# Nanobody contacts on an ArsR/SmtB-family transcription factor

The site on this target poses a mixed chemical problem. One side is a helix end and loop with small and polar residues, which offer backbone groups but little to grip. The other is a pair of strands where greasy side chains sit among charged ones. A binder has to satisfy both at once, without burying a charge that finds no partner.

The target is an ArsR/SmtB-family transcription factor from an unclassified Roseibium, and the binder is a nanobody. Both are numbered sequentially along the chains shown, so the binder's numbers don't follow an antibody scheme. The structures and affinity outcomes below are all computed; no binding measurement backs them.

Target sequence: MDRAFHALGDGTRREIISMLARSGAQSANQLRAPFNVAQPTISKHLKVLETAGLVRREVAGRVHLFHLETAPLQQAEDWIASHRSFWEGTLRRLDQFVGATDPEDGTS

Starting nanobody: QVQLVETGGGLVQPGGSLRLSCTASGFNSNYKVMTWYRQAPGKQRELVAVILLDNDDTNYTDSVRGRFTISRDNTKNMVYLQMNSLKPEDTAVYYCNVPATDSWGQGTQVTVSS

The predicted pose of the binder on its target:
């Protein structure tokens, strides 16, 4: 059940996801522009993302708009969230250890 | 945040024309496309027309190509849809969208009575 994790294992695909999150739906040419790579290279990445369900294609004539889909991220998000909660707990314990922001002074 | 207001809909006879307008209120836009969608009763929204904001290229779904024209005024964040040679199958609520968010306006009703 880790098609989403596999798709996210590539830096280009993660940046494509970030672009769609920031700017909304875009064409393949718009997504290609910052990478300075050939169109077939972007198309292969978009196909992997589409197969994983992270991207949905919408067609108007010859223009294909790619939308970010967050539904298949649910399992990955749950896994990441549990590990982030562990790290946040660790950082809080470290902060208490280092910070000494809890002065006890008698009755205060 | 982005607000979308569509105007210009109405009732027309087949073969008639309408011009839809969309105001996109927002700040500091990184928008890449602006679009028109339509939704007929009982159907999902469908993409009708797109304008790419980096070069103003336009494109259309086949059912409206040659009849509809999307355009914009980049100084006013406005998008237009000129609809000519309207047919009963064009009857729908029309929405503009800036797909940087999931925000939708109320849409504007277009009714083509045969």
């Amino acid at each position: 059940m880790d098609r989403a994790f596999h798709a996210l294992g590539d830096g280009t695909r993660r940046e494509i996801i970030s672009m769609l999150a920031r700017s909304g739906a875009q064409s393949a040419n718009q997504l290609r522009a910052p990478f300075n790579v050939a169109q077939p290279t972007i198309s292969k990445h978009l196909k992997v993302l589409e197969t994983a369900g992270l991207v949905r294609r919408e067609v108007a004539g010859r223009v294909h708009l790619f939308h970010l889909e967050t539904a298949p991220l649910q399992q990955a998000e749950d896994w990441i969230a549990s590990h982030r909660s562990f790290w946040e707990g660790t950082l809080r314990r470290l902060d208490q250890f280092v910070g000494a922001t809890d002065p006890e002074d008698g009755t205060s | 945040q982005v607000q979308l207001v569509e105007t210009g809909g109405g009732l027309v006879q087949p073969g008639g024309s309408l011009r839809l307008s969309c105001t996109a209120s927002g700040f500091n836009s990184n928008y890449k496309v602006m679009t028109w969608y339509r939704q007929a009763p009982g159907k999902q929204r469908e993409l009708v027309a797109v304008i790419l904001l980096d070069n103003d290229d336009t494109n259309y779904t086949d059912s409206v190509r040659g009849r509809f024209t999307i355009s914009r005024d980049n100084t006013k964040n406005m998008v237009y849809l000129q609809m000519n040679s309207l047919k009963p199958e064009d009857t729908a609520v029309y929405y503009c969208n800036v797909p940087a968010t999931d925000s939708w306006g109320q849409g504007t009703q277009v009714t083509v009575s045969s």

On the target, S23 and Q30 lie in helices, with G24, A25, Q26 and S27 in the loop between them. R56, E58, A60, V63, L65 and H67 lie on strands, and G61 and R62 form a turn. In the starting model, the binder's CDR1 (N30, K32) meets the helix and loop, CDR2 (V50, D54, N59) spans Q30 and the strands, and P99 in CDR3 pairs with A25. Framework residues Y37 and L47 cover E58, and Y60 pairs with G61 through the backbone.

Each round below tests changes on the parent sequence, meaning the best design so far.

## Round 1: N59->L and A100->E

N59, in CDR2, packs against the target's G61 and V63. A100, in CDR3, only grazes S23 and G24. The round makes N59 greasy and gives A100 a longer, negatively charged side chain. Predicted affinity decreases sharply, and the parent sequence stays as it is. The model no longer places either new residue reliably, so the contacts can't say which change does the harm.

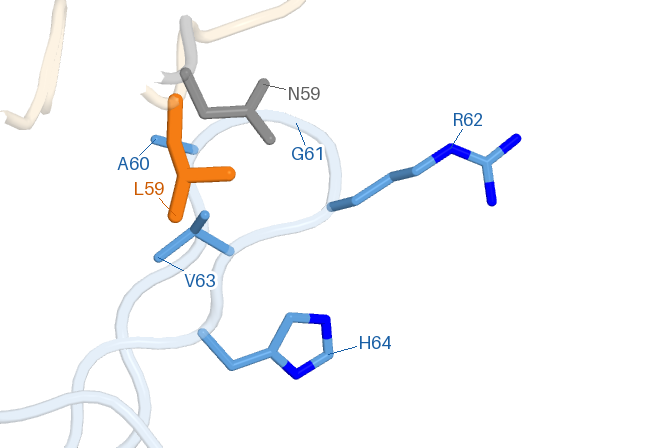
Close-up of N59->L on the earlier design's pose, old side chain gray, new one orange, and target residues A60, G61, R62, V63 and H64 blue. Here and below, any dashes link polar atoms that lie close in one sampled model; the description keeps to bonds found in a majority of the models.

## Round 2: L52->R

L52 sits in CDR2 and lightly touches the target's S27 and Q30. R is longer and positively charged. With this single change, predicted affinity drops a long way, and L52 stays. No dependable pose remains to inspect. A likely reason is that the added charge finds no partner beside these neutral residues.

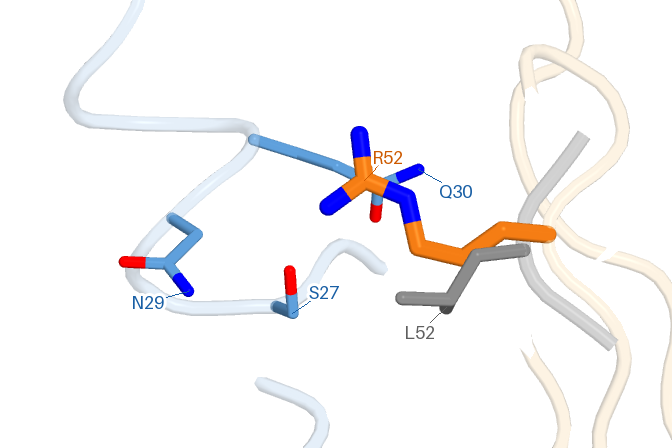
Close-up of L52->R on the earlier design's pose, with target residues S27, N29 and Q30.

## Round 3: K32->D and A100->E

K32, in CDR1, packs on S23 and Q26, and its backbone hydrogen-bonds to Q30. D reverses its charge and shortens it, while A100->E returns alongside. The pair brings a large decrease in predicted affinity, and neither change is kept. Since the binding pose is again unreliable and the two changes come together, the effect of D32 remains open.

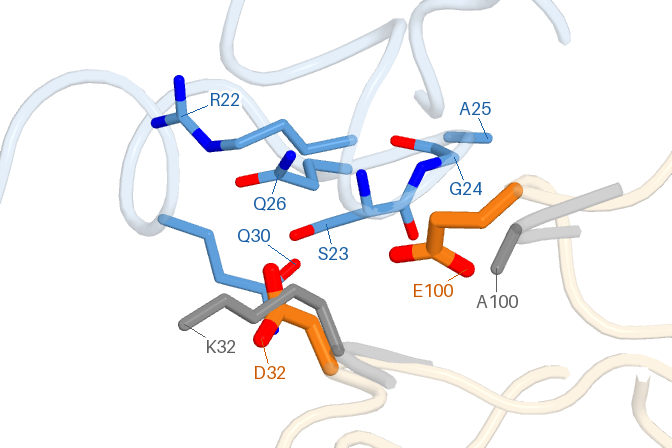
Close-up of K32->D and A100->E on the earlier design's pose, with target residues R22, S23, G24, A25, Q26 and Q30.

## Round 4: N30->H and T101->D

N30 hydrogen-bonds to the target's S23 through its backbone. T101, in CDR3, has no steady contact with the target. Here N30 becomes an aromatic H, and T101 becomes a negatively charged D. Predicted affinity increases, so H30 and D101 both enter the parent sequence. H30 keeps the backbone bond to S23, and D101 still makes no steady contact. The modelled contacts therefore don't explain the gain, nor which change earns it.

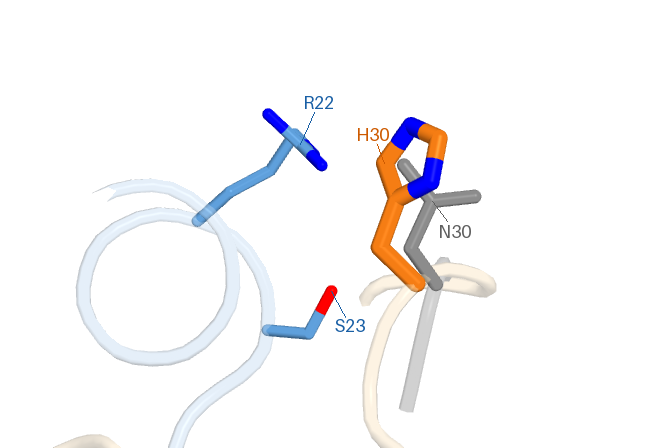
Close-up of N30->H, with target residues R22 and S23.

## Round 5: P99->V

In the parent sequence, P99 forms a backbone-to-backbone hydrogen bond with the target's A25 and packs on A25 and H67. V is also greasy, but it lacks proline's ring. Predicted affinity decreases, and P99 stays. V99 has no steady contact with the target, so the lost backbone bond to A25 is a plausible cause.

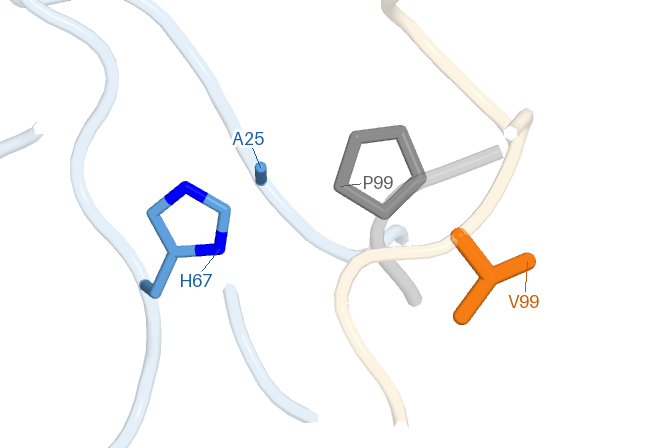
Close-up of P99->V, with target residues A25 and H67.

## Round 6: A100->E

This round tests A100->E by itself. In the current parent sequence, A100 packs on the target's G24. The result is a steep decrease in predicted affinity, and A100 remains. This change alone is enough to cost the model its confident pose. Probably a larger, charged side chain is poorly suited to a spot filled by something as small as A.

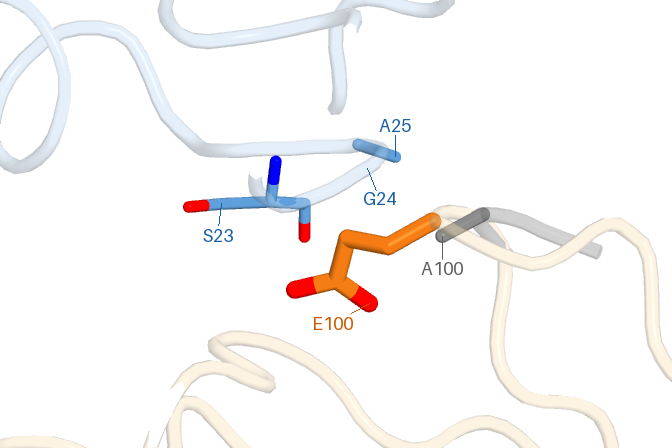
Close-up of A100->E on the earlier design's pose, with target residues S23, G24 and A25.

## Round 7: H30->N and N59->Y

H30 goes back to the original N, while N59, which packs on A60 and V63, becomes a large aromatic Y. H30's one listed contact is its backbone bond to S23. Predicted affinity increases, and the parent sequence now carries N30, Y59 and D101. N30 makes the same bond to S23. Y59 still packs on A60 and V63 and adds R62, although V50 loses its packing on V63. The broader aromatic surface may help, but the reversion at 30 came with it and could share the credit.

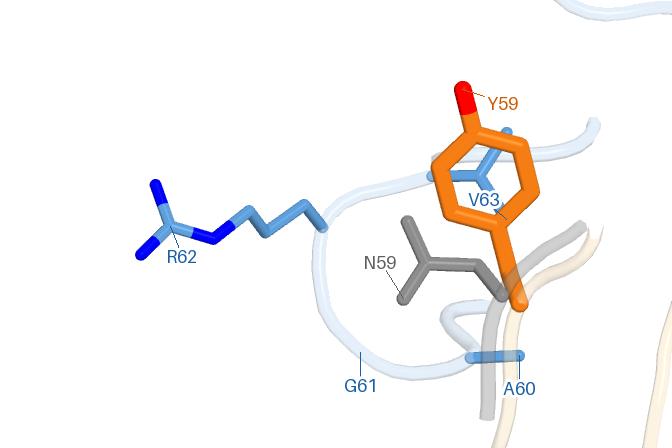
Close-up of N59->Y, with target residues A60, G61, R62 and V63.

## Round 8: L52->F and P99->K

L52 still brushes S27 and Q30, and P99 still pairs with A25 while packing on A25 and H67. F would add an aromatic ring at 52, and K a long positive chain at 99. Predicted affinity falls far below the parent sequence's, and both originals stay. The model can't settle on a pose, and this round can't divide the blame.

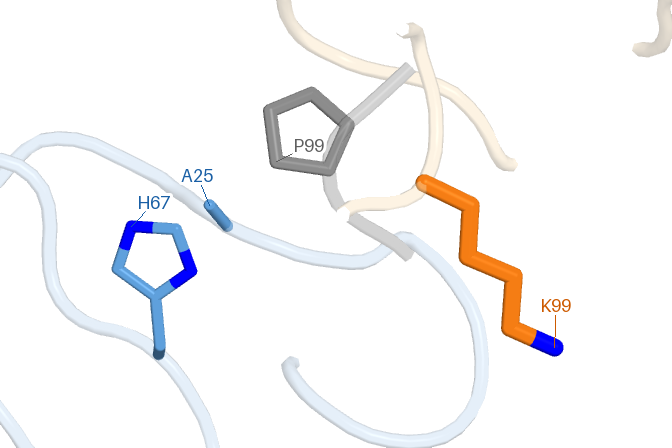
Close-up of P99->K on the earlier design's pose, with target residues A25 and H67.

## Round 9: N30->S and P99->Y

N30 offers its backbone bond to S23, and P99 its backbone pairing with A25 plus packing on A25 and H67. S is a smaller polar residue; Y is a big aromatic one with a hydroxyl. Predicted affinity decreases sharply, so the parent sequence is unchanged. S30 keeps its bond to S23. Y99 packs on A25, L65 and H67 and hydrogen-bonds to E58, yet the backbone bond to A25 is gone. Losing that bond may outweigh the new contacts, though S30 can't be ruled out as a contributor.

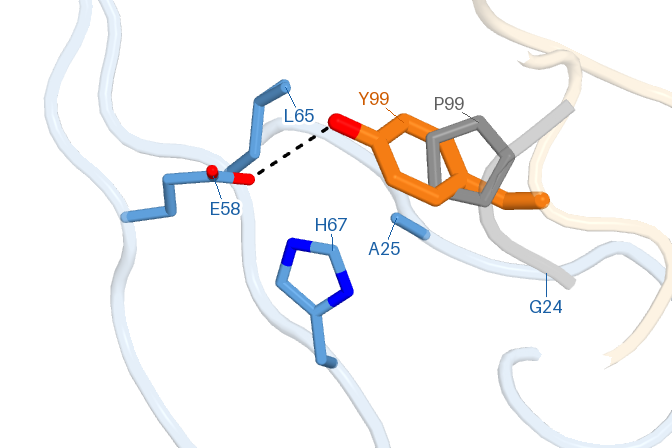
Close-up of P99->Y, with target residues G24, A25, E58, L65 and H67.

## Round 10: K32->Y and A100->S

K32 packs on S23 and Q26 and bonds to Q30 through its backbone; A100 lightly touches G24. Y swaps the charge for an aromatic ring, and S adds a small hydroxyl. Predicted affinity decreases, though less severely than in the previous round, and neither change is carried forward. Y32 keeps all of K32's contacts and also packs on Q30, while S100 packs on G24. Nothing in these contacts accounts for the loss.

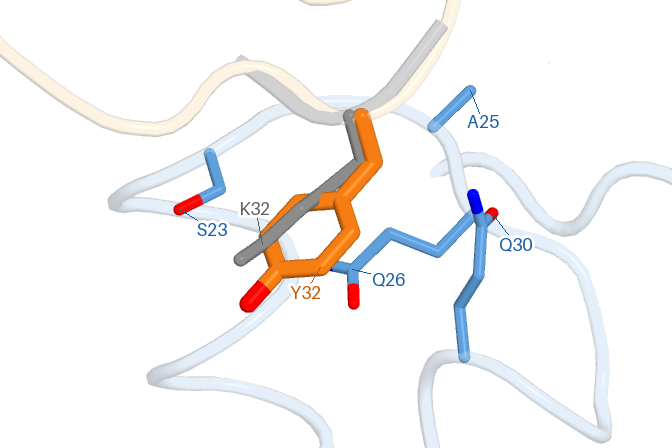
Close-up of K32->Y, with target residues S23, A25, Q26 and Q30.

## Round 11: V33->I and D54->L

V33, in CDR1, packs on the target's A25 and L65. D54, in CDR2, hydrogen-bonds to Q30 and packs on it. I is slightly larger than V, whereas L removes D54's charge and polarity. There is a large drop in predicted affinity, and V33 and D54 stay. The pose is not reliable. L can't replace D54's hydrogen bond to Q30, which may be part of the problem, but V33->I is not tested separately.

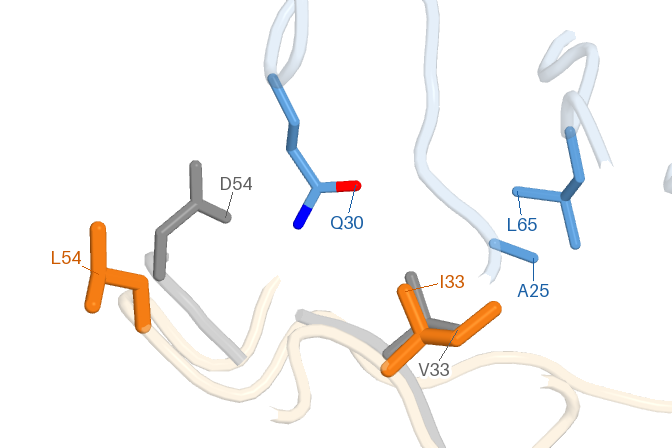
Close-up of V33->I and D54->L, with target residues A25, Q30 and L65.

## Round 12: Y59->R

Y59 packs on A60, R62 and V63. R is similarly long but carries a positive charge in place of the ring. Predicted affinity decreases sharply, leaving Y59 in the parent sequence. No trustworthy pose survives. The likely trouble is a positive charge set beside the target's own R62 and the greasy V63.

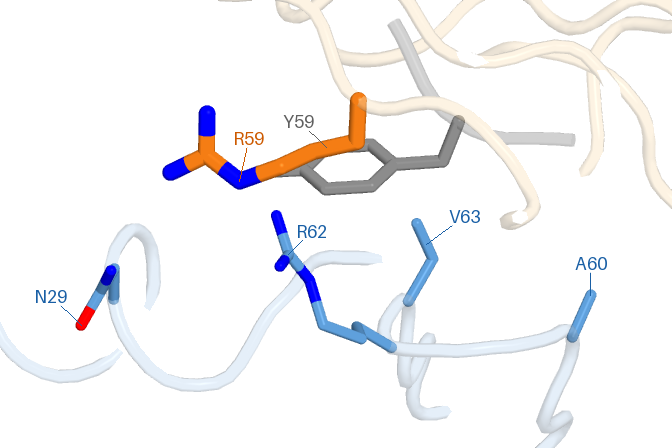
Close-up of Y59->R, with target residues N29, A60, R62 and V63.

## Round 13: L52->G and Y59->W

L52 grazes S27 and Q30, while Y59 covers A60, R62 and V63. G strips away the side chain at 52, and W puts a larger aromatic group at 59. The outcome is a steep fall in predicted affinity; L52 and Y59 are retained. With no dependable pose and two changes at once, this says little about W59 itself.

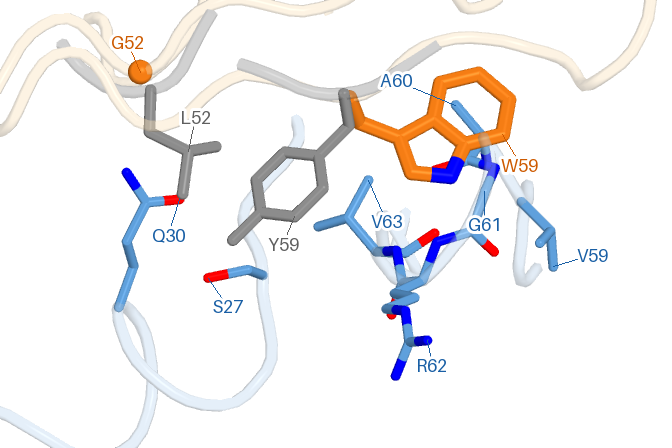
Close-up of Y59->W and L52->G on the earlier design's pose, with target residues S27, Q30, V59, A60, G61, R62 and V63.

## Round 14: P99->G

P99 pairs with A25 through the backbone and packs on A25 and H67. G removes the side chain altogether. Predicted affinity increases, and G99 joins Y59 and D101 in the parent sequence. G99 keeps the backbone bond to A25. Nearby, D101 now forms a salt bridge with the target's R56, and it hydrogen-bonds to and packs on H67, while Y31 loses its packing on S23. The smaller residue probably leaves D101 freer to reach its partners.

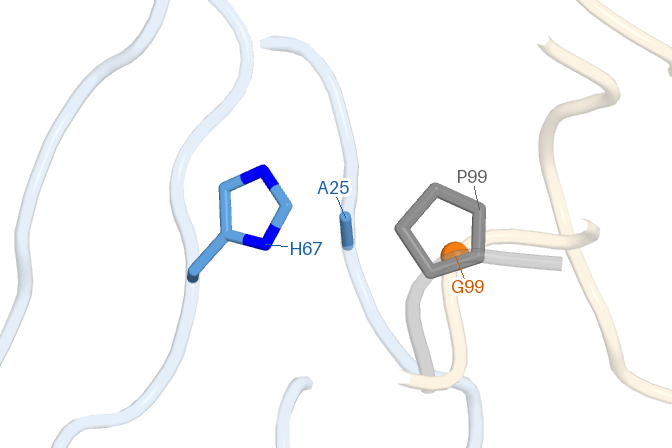
Close-up of P99->G, with target residues A25 and H67.

## Round 15: G99->K

G99 contributes its backbone bond to A25, next to D101's contacts with R56 and H67. K brings back a side chain, this time long and positive. Predicted affinity decreases sharply, and G99 stays. K99 only skims G24, A25 and H67 and loses the backbone bond. D101 also lets go of H67, though V33 now packs on A25. The added bulk and charge seem to disturb this arrangement.

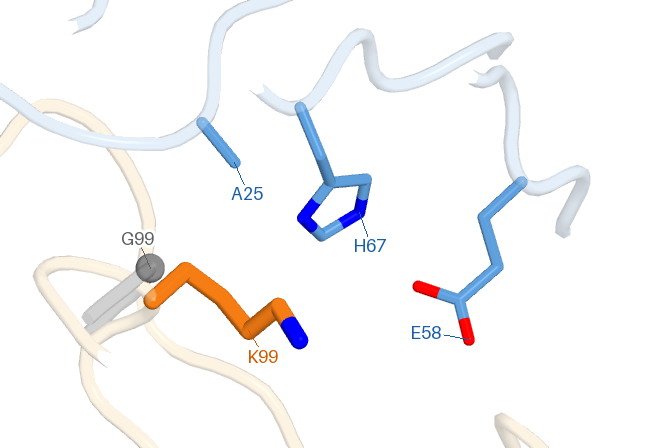
Close-up of G99->K, with target residues A25, E58 and H67.

## Round 16: G99->L

The same glycine, with its backbone bond to A25, is now changed to a greasy, uncharged L. Predicted affinity again falls by a wide margin, and the parent sequence holds. L99 keeps the bond to A25 and packs on A25 and H67. However, D101 loses both its salt bridge with R56 and its hydrogen bond to H67, and Y59 loses A60. Bulk at 99 probably costs more through D101 than it gains by packing.

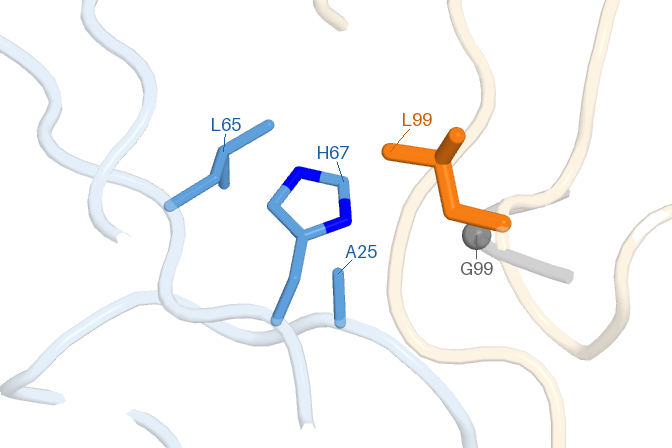
Close-up of G99->L, with target residues A25, L65 and H67.

## Round 17: V33->T and Y59->K

V33 lightly touches A25, Q30 and L65, and Y59 packs on A60 and V63. T makes position 33 more polar, and K replaces the ring at 59 with a charged chain. Predicted affinity decreases sharply, and neither change is kept. The pose is unreliable. A charge beside V63 is a plausible fault, but T33 may contribute too.

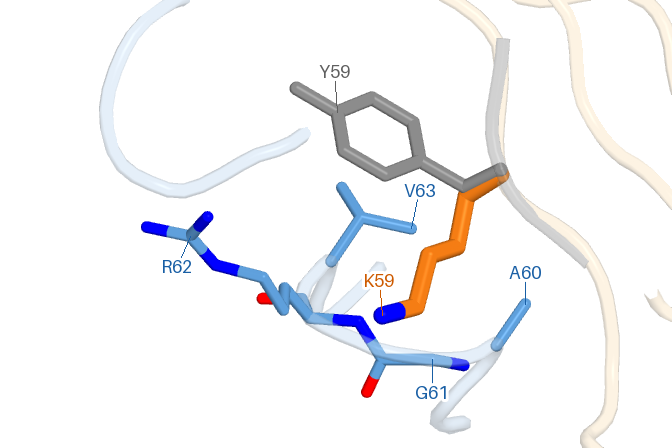
Close-up of Y59->K on the earlier design's pose, with target residues A60, G61, R62 and V63.

## The resulting design

The best design is the one reached in round 14, which differs from the start by N59->Y, P99->G and T101->D. Its predicted affinity is far higher than the starting nanobody's.

Final nanobody: QVQLVETGGGLVQPGGSLRLSCTASGFNSNYKVMTWYRQAPGKQRELVAVILLDNDDTYYTDSVRGRFTISRDNTKNMVYLQMNSLKPEDTAVYYCNVGADDSWGQGTQVTVSS

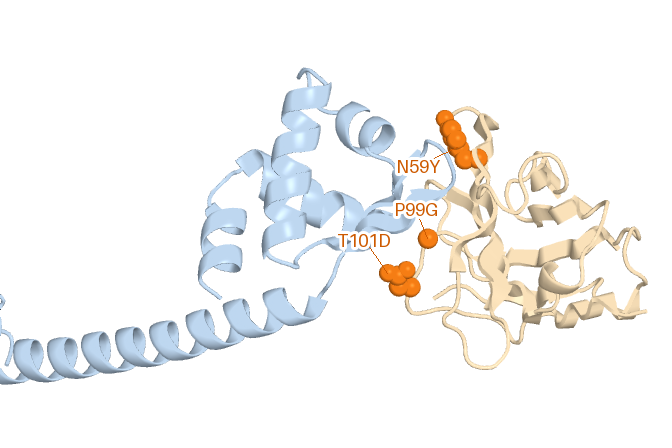
The whole final complex, target pale blue and binder pale orange, with the side chains that differ from the start as orange spheres.

## What this target wants from a binder

The predictions favor a small residue at 99 that keeps its backbone bond to the target's A25. G does best there. V and Y lose that bond, K loses it too, and L keeps it but disrupts D101. An acidic residue at 101 suits the basic R56 and nearby H67, although those contacts appear only once G99 is in place.

At 59, the predictions favor Y against A60 and V63. R fails there on its own; K, L and W fail only alongside other changes, so the case against them is weaker. Position 100 is best left small: E is strongly disfavored even alone, and the milder loss with S came with K32->Y.

In CDR1, N30 and K32 supply backbone bonds to S23 and Q30. Their side chains are less well understood, because every change there came with another. Keeping D54 for its polar contact with Q30 is sensible but not tested in isolation. L52 touches little, yet R is clearly disfavored there, and F and G appear only in failed pairs.

Overall, the predictions favor compact, backbone-led contacts at the loop, an aromatic surface over the greasy strand residues, and a negative charge near R56. They disfavor unpaired charges in CDR2 and bulk at the tip of CDR3.